# Substitution Series in a Minibinder Against the ATP Synthase Epsilon Chain

The target is the bacterial ATP synthase epsilon chain.

Target sequence: MSEGVPATIHLKVVTPRRLLVEADVEAVFLPTLEGEIGVLPGHRPLFVGIGKGRLRHRSGGDEESVAVQGGYAQVQPEKVVVVTEVGEDDGSG

Starting binder sequence: NNNYLDEEPTEEERKFLRNFGRLYKKQGAKSNDSPSSEEFDDLLKEYKEKGLTMKEFAELYYEYFSKKPFFKKMSEKKARAFFKMMAKGFIIAQ

This is the structural model for those sequences.
């Protein structure tokens, strides 16, 4: 990990109606159509399509997840914004 | 008042969002064809600084990105639905 990398990522996961997750996290794992990708602080800017699955995020030794279905993610070195729909099978609400 | 947040998304708009990833992959979109994080941040700053409505922001975003190759292949109706849903999500995320 290079020097000057942010300590955390500010993660926001939303639907067009409401905010599902807002947290400062050390890692985010996005279920993309090309496979799961891991995002750490300092990740290069990236725009990807989100598939169906669980979006996972870690902070302080804890891991949480939310079921998502579709949409996209905008990745920046200090921030990840995911616009999606809630995955019904997991009832993450 | 033209704030999209007050409008229920149509069922077609919801389906489009749920399937956007497949559409994005199927269209053969490359990373260079999509909005950059910096471009989106610049548009959000304009939204906040000028006090734009959600509708105005969605139109600004549509005008800016509709020229990119990926979106030129999409019908105007689908592109506008996509940018409306994008705008709503990103504003809620602020």
């Amino acid at each position: 990990m290079s020097e000057g990398v942010p300590a955390t990522i500010h993660l926001k996961v939303v639907t067009p109606r409401r905010l599902l997750v807002e947290a400062d996290v050390e890692a985010v794992f996005l279920p993309t159509l090309e496979g799961e990708i891991g995002v750490l602080p300092g990740h290069r800017p990236l725009f990807v399509g989100i598939g169906k699955g669980r979006l996972r995020h870690r902070s302080g030794g804890d891991e949480e997840s939310v079921a998502v279905q579709g949409g996209y993610a905008q990745v920046q070195p200090e921030k990840v914004v995911v616009v999606t729909e809630v995955g019904e099978d997991d009832g993450s609400g | 008042n033209n704030n999209y947040l007050d409008e229920e998304p149509t069922e077609e708009e919801r389906k489009f969002l749920r399937n956007f990833g497949r559409l994005y992959k199927k269209q053969g979109a490359k990373s260079n064809d999509s909005p950059s994080s910096e471009e989106f941040d610049d548009l959000l700053k304009e939204y906040k600084e000028k006090g734009l409505t959600m509708k105005e922001f969605a139109e600004l975003y549509y005008e800016y990105f509709s020229k990119k190759p990926f979106f030129k292949k999409m019908s105007e109706k689908k592109a506008r639905a996509f940018f409306k849903m994008m705008a709503k999500g990103f504003i809620i995320a602020q």

All structures and binding effects described here are computed rather than measured.

## Trial 1

Arg14→Thr/Arg18→Asp/Phe82→Ile is predicted to make the starting design bind worse. The binder loses positive charge from helix 1 and an aromatic ring from helix 5. Neither version can be placed reliably on the target, so contacts cannot explain the decline. The starting design remains the parent sequence.

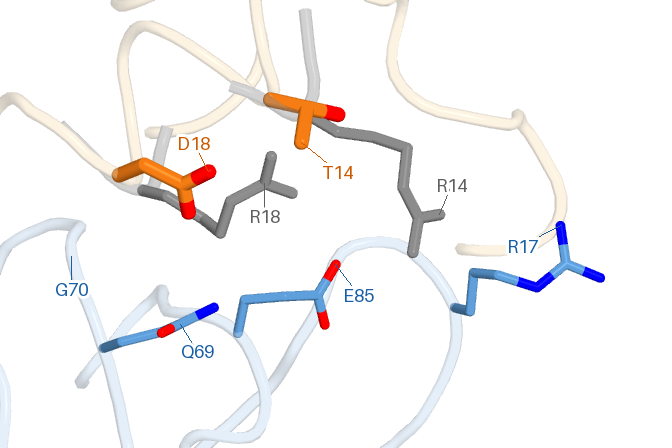
Arg18→Asp and Arg14→Thr near target Arg17, Gln69 and Glu85, with old side chains in gray, new ones in orange and target residues in blue. Dashes in these pictures mark polar contacts in a single prediction; the text counts only contacts that most of the models share.

## Trial 2

Following Arg14→Tyr/Arg18→Ala/Met86→Asp, predicted binding is reduced. The same binder arginines are removed, and a carboxylate replaces a hydrophobic side chain in helix 5. The binding mode is still unresolved, leaving the cause open, and the variant is set aside.

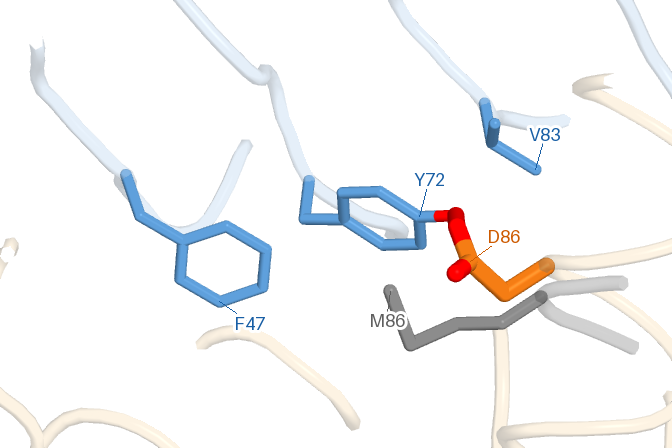
Met86→Asp with target Phe47, Tyr72 and Val83.

## Trial 3

Pro35→Val/Gly89→Ile is evaluated next, and the resulting binder is modelled as about as tight as the parent sequence. Adding branched hydrophobic side chains to a loop and to helix 5 produces no dependable arrangement of the complex. Neither is retained.

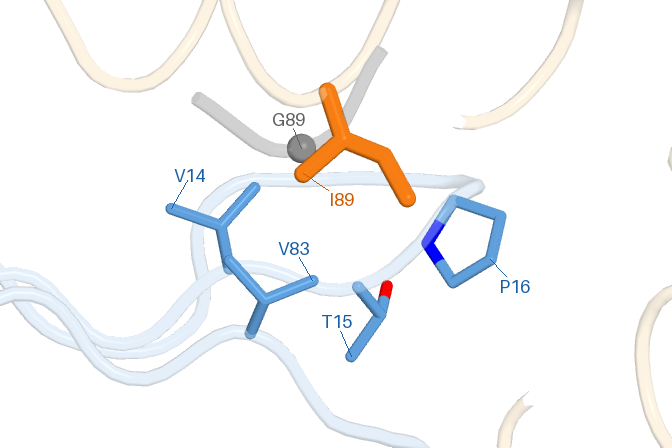
Gly89→Ile with target Val14, Thr15, Pro16 and Val83.

## Trial 4

The Ser37→Pro/Lys88→Arg/Gly89→Ile variant is expected to bind better, and becomes the parent sequence. The complex now has a well-defined geometry. Binder Pro37, in helix 2, rests against target strand residues Gln74 and Gln76. In helix 5, Arg88 lies against target Pro16 and hydrogen-bonds to its backbone, while Ile89 covers target Val14, Thr15, Pro16 and Val83.

Because Gly89→Ile brings no gain alongside Pro35→Val, the rigid proline ring or the arginine's hydrogen bonding may matter more here, although neither is tested alone.

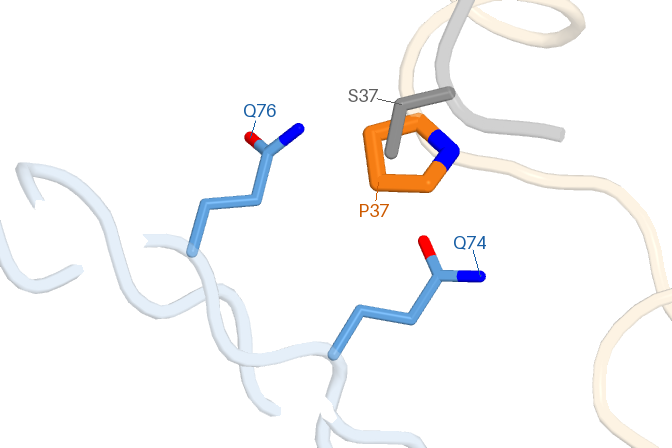
Ser37→Pro with target Gln74 and Gln76, the old binder superimposed on the new pose.

## Trial 5

Arg18→Phe/Arg22→Gln/Arg88→Asn greatly weakens predicted affinity and is rejected. In the parent sequence, binder Arg18 meets target Gln69 and Glu85, Arg22 grazes target Leu33, and Arg88 bonds to the backbone of target Pro16. The variant has no reliable placement. Phenylalanine plausibly suits the polar, acidic patch poorly, and asparagine may be too short to reach the backbone.

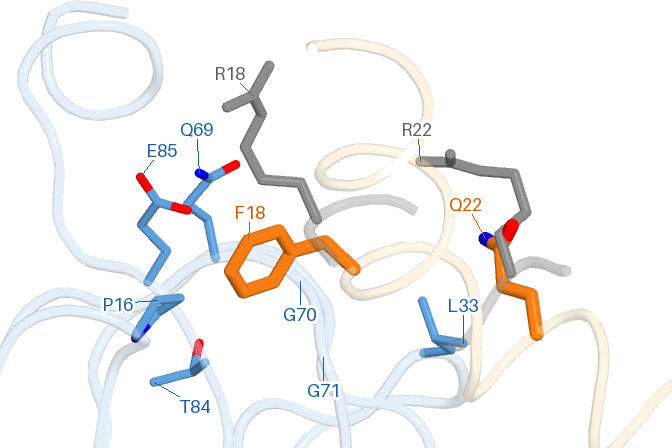
Arg18→Phe and Arg22→Gln with target Leu33, Gln69 and Glu85.

## Trial 6

Ile89→His/Ile92→Tyr/Ala93→Asp makes the design bind far worse in the prediction, and the parent sequence stands. All three original binder residues touch target Val14. Ile92 also lies along target Arg17, Arg18 and Leu19, and the Ala93 backbone hydrogen-bonds to target Lys12. The defined binding mode disappears, suggesting that the surface around target Val14 does not accept this bulkier, more polar combination.

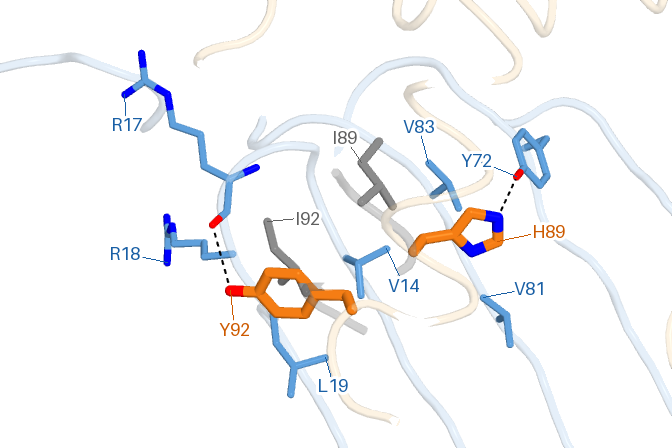
Ile89→His and Ile92→Tyr with target Val14, Arg17, Arg18, Leu19 and Val83.

## Trial 7

After Phe20→Leu/Ile89→Ala, computed binding is reduced, and neither substitution is kept. Binder Phe20, in helix 1, contacts target Phe47 and Tyr72, whereas leucine reaches only Tyr72. Binder Ala89 merely skims target Val14, Thr15 and Pro16 and no longer reaches Val83. Both sites lose nonpolar contact, but their contributions cannot be separated.

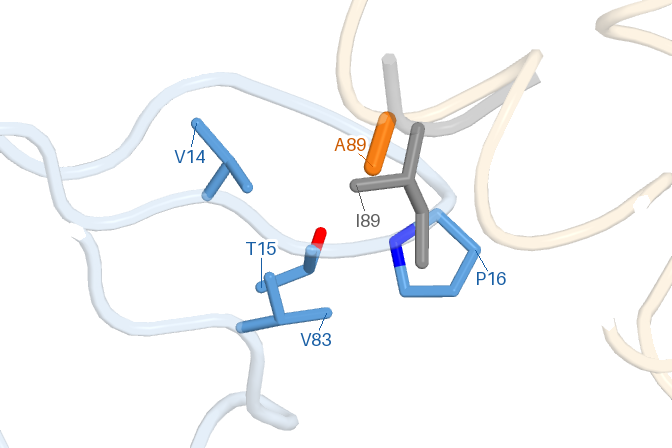
Ile89→Ala with target Val14, Thr15, Pro16 and Val83.

## Trial 8

Leu17→Phe/Arg18→Phe/Ile92→Ala yields a binder predicted to be far looser than the parent sequence, and is discarded. Binder Leu17 originally sits against target Pro16 and Thr84 and forms a main-chain hydrogen bond with target Gly71. The variant cannot be positioned with confidence. A ring may crowd this site, but the loss of binder Arg18 beside target Glu85, or of the Ile92 side chain on target Val14, could equally contribute.

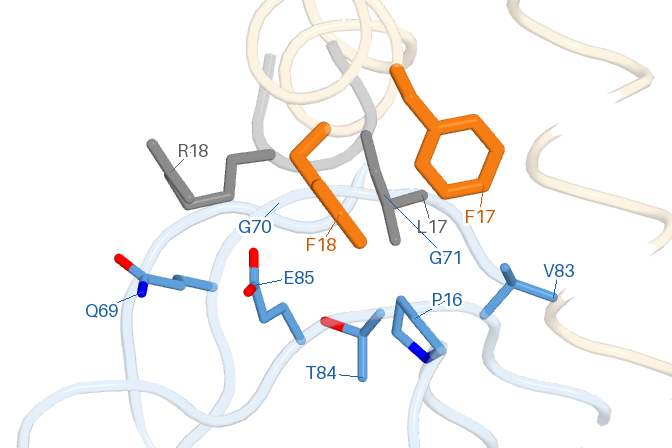
Arg18→Phe and Leu17→Phe with target Pro16, Gln69, Gly71, Thr84 and Glu85.

## Trial 9

The Phe20→Leu/Arg22→Lys/Ser36→Ala variant is expected to bind about as well as the parent sequence, which is retained. Binder Leu20 again contacts target Tyr72 without Phe47, and Ala36 gives up a marginal contact with target Gln74. Meanwhile, binder Lys22 settles more fully against target Leu33, and binder Gly21 gains a main-chain hydrogen bond with target Gly71. These gains and losses may cancel.

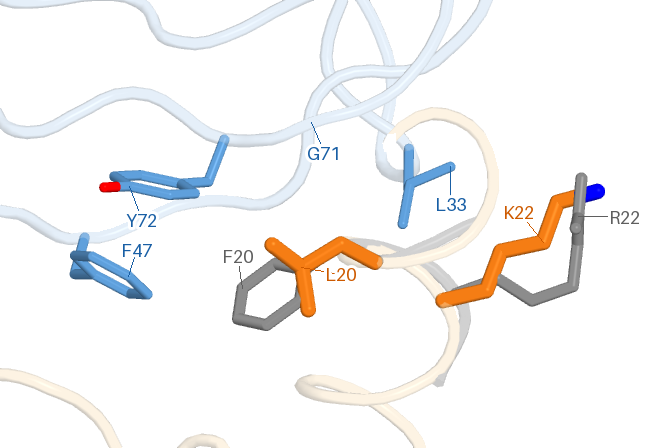
Phe20→Leu and Arg22→Lys with target Leu33, Phe47, Gly71 and Tyr72.

## Trial 10

Ser34→Val/Phe90→Gln greatly improves predicted affinity and defines the new parent sequence. Binder loop position 34 contacts target Phe47 before and after, but valine offers the ring a more hydrophobic partner. Neither residue at binder position 90 holds a persistent target contact at this stage. Elsewhere, binder Arg18 gains a main-chain hydrogen bond with target Gly71, and Ile92 reaches target Pro16. These modest changes do not fully explain so large a gain, or show which substitution supplies it.

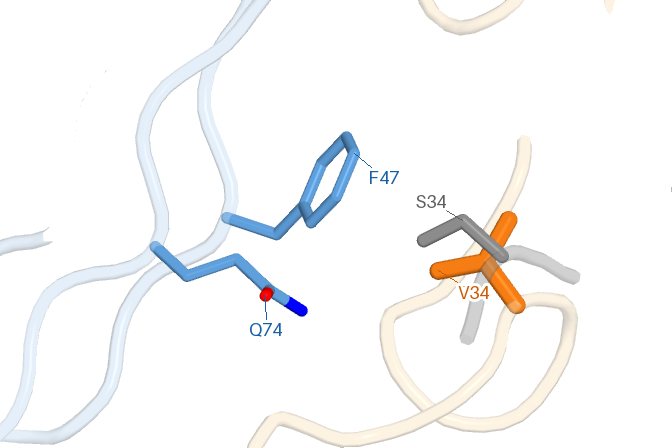
Ser34→Val with target Phe47 and Gln74.

## Trial 11

Gly21→Ser/Tyr24→Met/Pro37→Gln makes little difference to modelled binding and is not carried forward. Where glycine makes only glancing contacts, binder Ser21 fits against target Leu33, Gly49 and Ile50 and hydrogen-bonds to the Ile50 backbone. Met24 adds target Val48 and Gly49 to the Phe47 contact. Gln37 trades target Gln76 for Val81, and its backbone bonds to target Gln74.

Losses elsewhere may offset these additions: binder Phe20 leaves target Phe47, Ile92 leaves target Pro16, and binder Arg18 loses its bond to target Gly71.

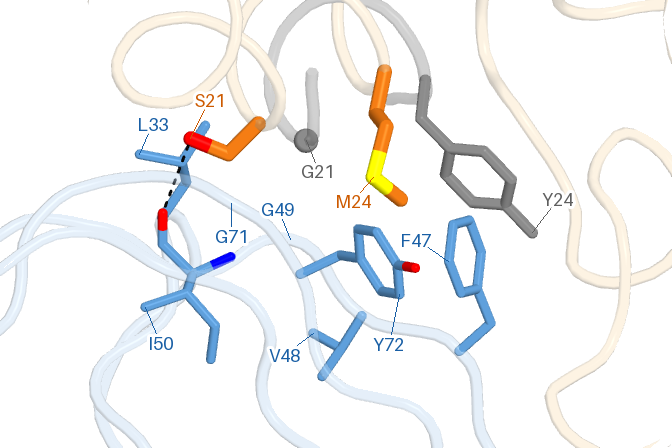
Gly21→Ser and Tyr24→Met with target Leu33, Phe47, Val48, Gly49 and Ile50.

## Trial 12

Following Arg22→Leu/Phe40→Leu/Ile92→Val, predicted binding is sharply reduced, so the parent sequence stays. Binder position 22 still only brushes target Leu33, and position 40 loses its faint contact with target Gln74. Binder Val92 keeps target Val14, Arg17 and Arg18 but loses Pro16 and Leu19. The extra reach of isoleucine may therefore matter, although its effect is not isolated.

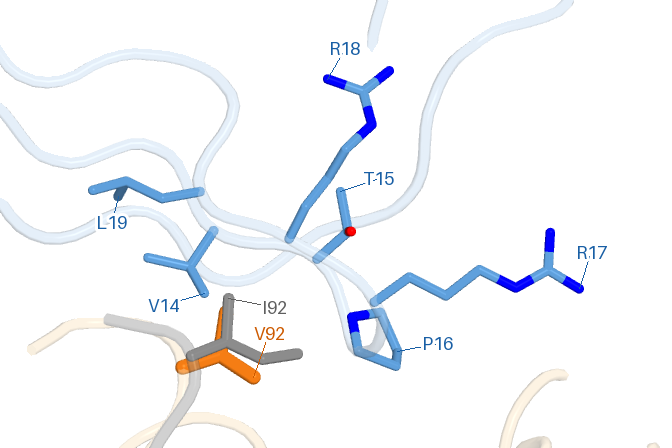
Ile92→Val with target Val14, Pro16, Arg17, Arg18 and Leu19.

## Trial 13

With Pro35→Val/Phe40→Met/Phe82→Ile, the binder is computed to be looser than the parent sequence and is set aside. The backbone hydrogen bond from binder Pro35 to target Gln74 gives way to light contacts with target Phe47 and Gln74. Binder positions 40 and 82 lose their slight contacts with target Gln74 and Tyr72, respectively. Proline may hold the loop in a shape suited to bonding, but contacts also shift along helices 1 and 5.

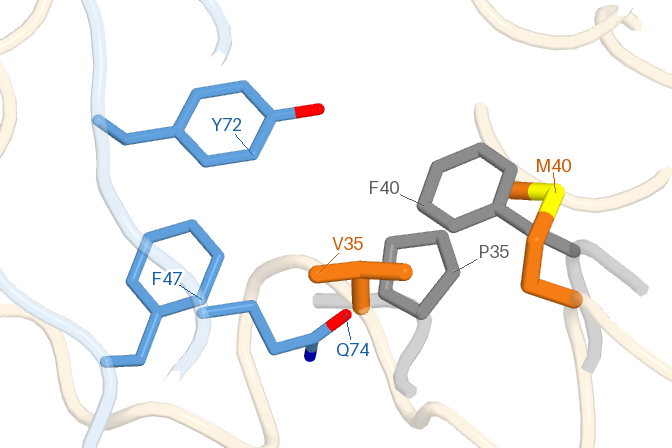
Pro35→Val and Phe40→Met with target Phe47, Tyr72 and Gln74.

## Trial 14

The Arg18→Tyr/Phe82→Tyr/Ile89→Leu variant is expected to bind far worse and is rejected. Binder Tyr18 keeps target Gln69 but loses Glu85, Tyr82 makes no lasting contact, and Leu89 loses target Val14. Further away, binder Val34 and Pro37 separate from target Phe47 and Gln74, respectively. Removing a positive charge beside target Glu85 may contribute, and new contacts from binder Phe16 and Leu17 evidently do not compensate.

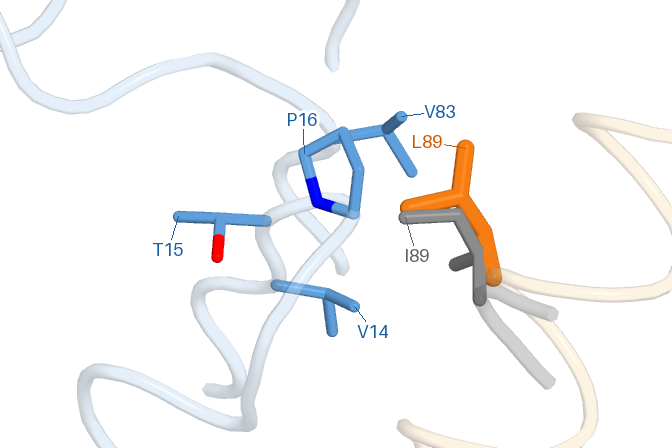
Ile89→Leu with target Val14, Thr15, Pro16 and Val83.

## Trial 15

Tyr24→Met/Phe40→Ile/Ile89→Gly strongly improves predicted affinity, and the variant becomes the parent sequence. Binder Met24 preserves the contact with target Phe47. In helix 2, Ile40 engages target Phe47 and Gln74, where phenylalanine only grazes Gln74. Gly89 retains just a light touch on target Val14, Thr15, Pro16 and Val83.

Elsewhere, binder Pro9 gains target Arg17, and Leu17 exchanges target Val83 for Gly71 and Thr84. Binder Arg18 loses its bond to target Gly71, and Ala93 leaves target Val14. Better packing around target Phe47 or a slight reseating of the helices may outweigh the losses, but no single substitution can be credited.

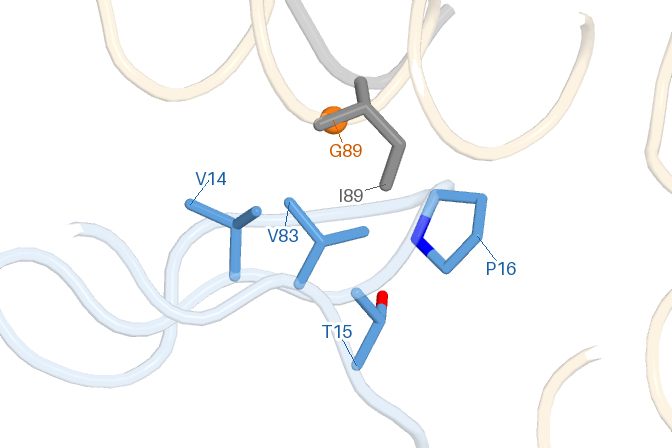
Ile89→Gly with target Val14, Thr15, Pro16 and Val83.

## Trial 16

Leu17→Lys/Lys25→Met is predicted to make the design bind far worse and is not retained. Binder Lys17 keeps the main-chain bond to target Gly71 but abandons the packing against target Pro16, Gly71 and Thr84. It forms a salt bridge with target Glu85 while binder Arg14 and Arg18 lose that partner, so the new ion pair appears merely to replace an existing one. Binder Met25 stays against target Leu33 and Glu34 but lacks the amine to hydrogen-bond to the Leu33 backbone.

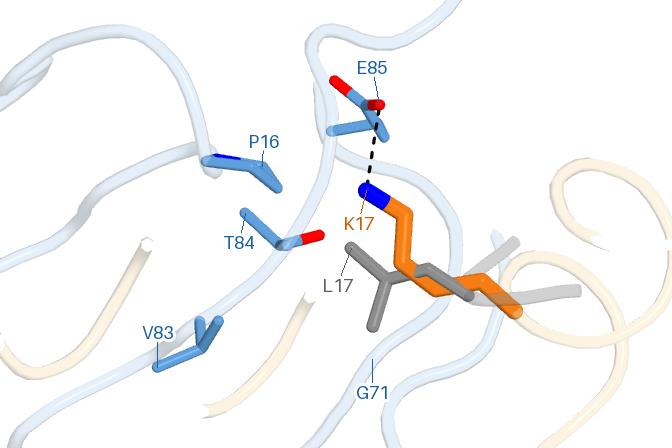
Leu17→Lys with target Pro16, Gly71, Thr84 and Glu85.

## Trial 17

After Glu38→Lys/Ile40→Arg/Gln94→Tyr, computed binding is greatly reduced, and the parent sequence is kept. Binder Lys38 loses a marginal contact with target Gln76, and Arg40 only skims target Phe47, Tyr72 and Gln74. Nearby, binder Pro35 leaves target Phe47, and Pro37 leaves target Pro45 and Leu46. A long, charged side chain plausibly disturbs this hydrophobic cluster. New hydrogen bonds from binder Tyr94 to target Lys79 and from Ser31 to the target Phe47 backbone do not make up the difference.

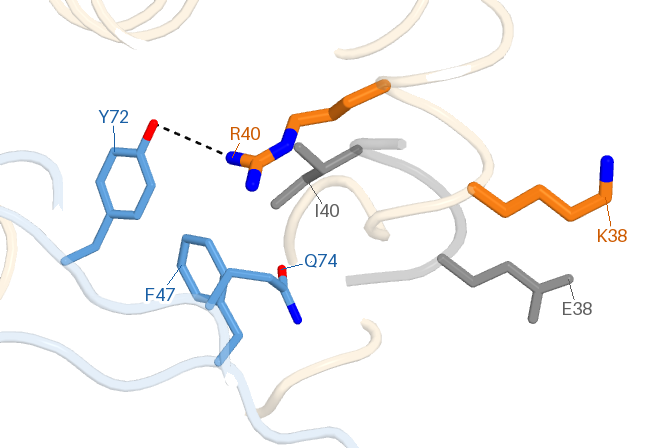
Ile40→Arg and Glu38→Lys with target Phe47, Tyr72 and Gln74.

## The final design and the target's preferences

The best-ranked design is that of trial 15, predicted to bind far better than the start. It carries Tyr24→Met/Ser34→Val/Ser37→Pro/Phe40→Ile/Lys88→Arg/Phe90→Gln, with position 89 back at glycine.

Final binder sequence: NNNYLDEEPTEEERKFLRNFGRLMKKQGAKSNDVPSPEEIDDLLKEYKEKGLTMKEFAELYYEYFSKKPFFKKMSEKKARAFFKMMARGQIIAQ

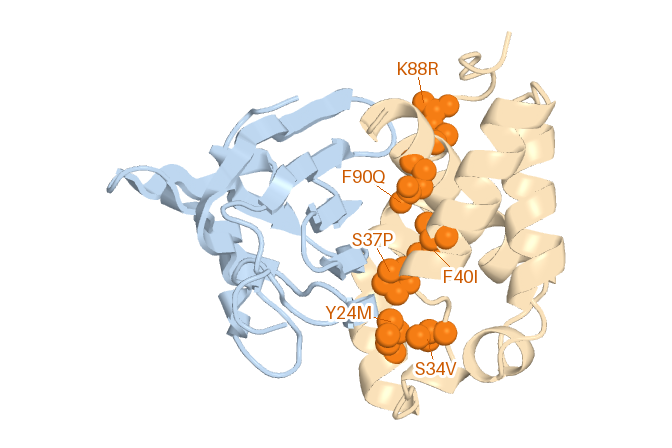
The whole final complex, with the target in pale blue, the binder in pale orange and side chains that differ from the start as orange spheres.

Because every trial combines substitutions, preferences at single positions are inferences. The predictions favor a hydrophobic surround for target Phe47 and Tyr72, supplied by binder Phe20, Met24, Val34, Pro35, Ile40, Phe82 and Met86, with Pro37 against target Pro45 and Leu46. Around target Pro16, they favor aliphatic side chains of the right reach, notably binder Leu17 and Ile92. Position 89 needs no side chain in the final context.

Among polar contacts, the predictions favor binder Arg14 and Arg18 beside target Glu85, and long hydrogen-bond donors, Lys25 and Arg88, at the backbones of target Leu33 and Pro16. In the final model, binder Gln90 also bonds to target Tyr72 and Gln74, while binder Glu8 and Asp41 pair with target Arg17 and Lys79.

The predictions disfavor combinations that put charge at binder positions 17, 40 or 86, replace Arg18, or shrink or enlarge Ile92. They favor preserving the nonpolar packing around target Pro16 and Phe47 over exchanging it for a new salt bridge or hydrogen bond.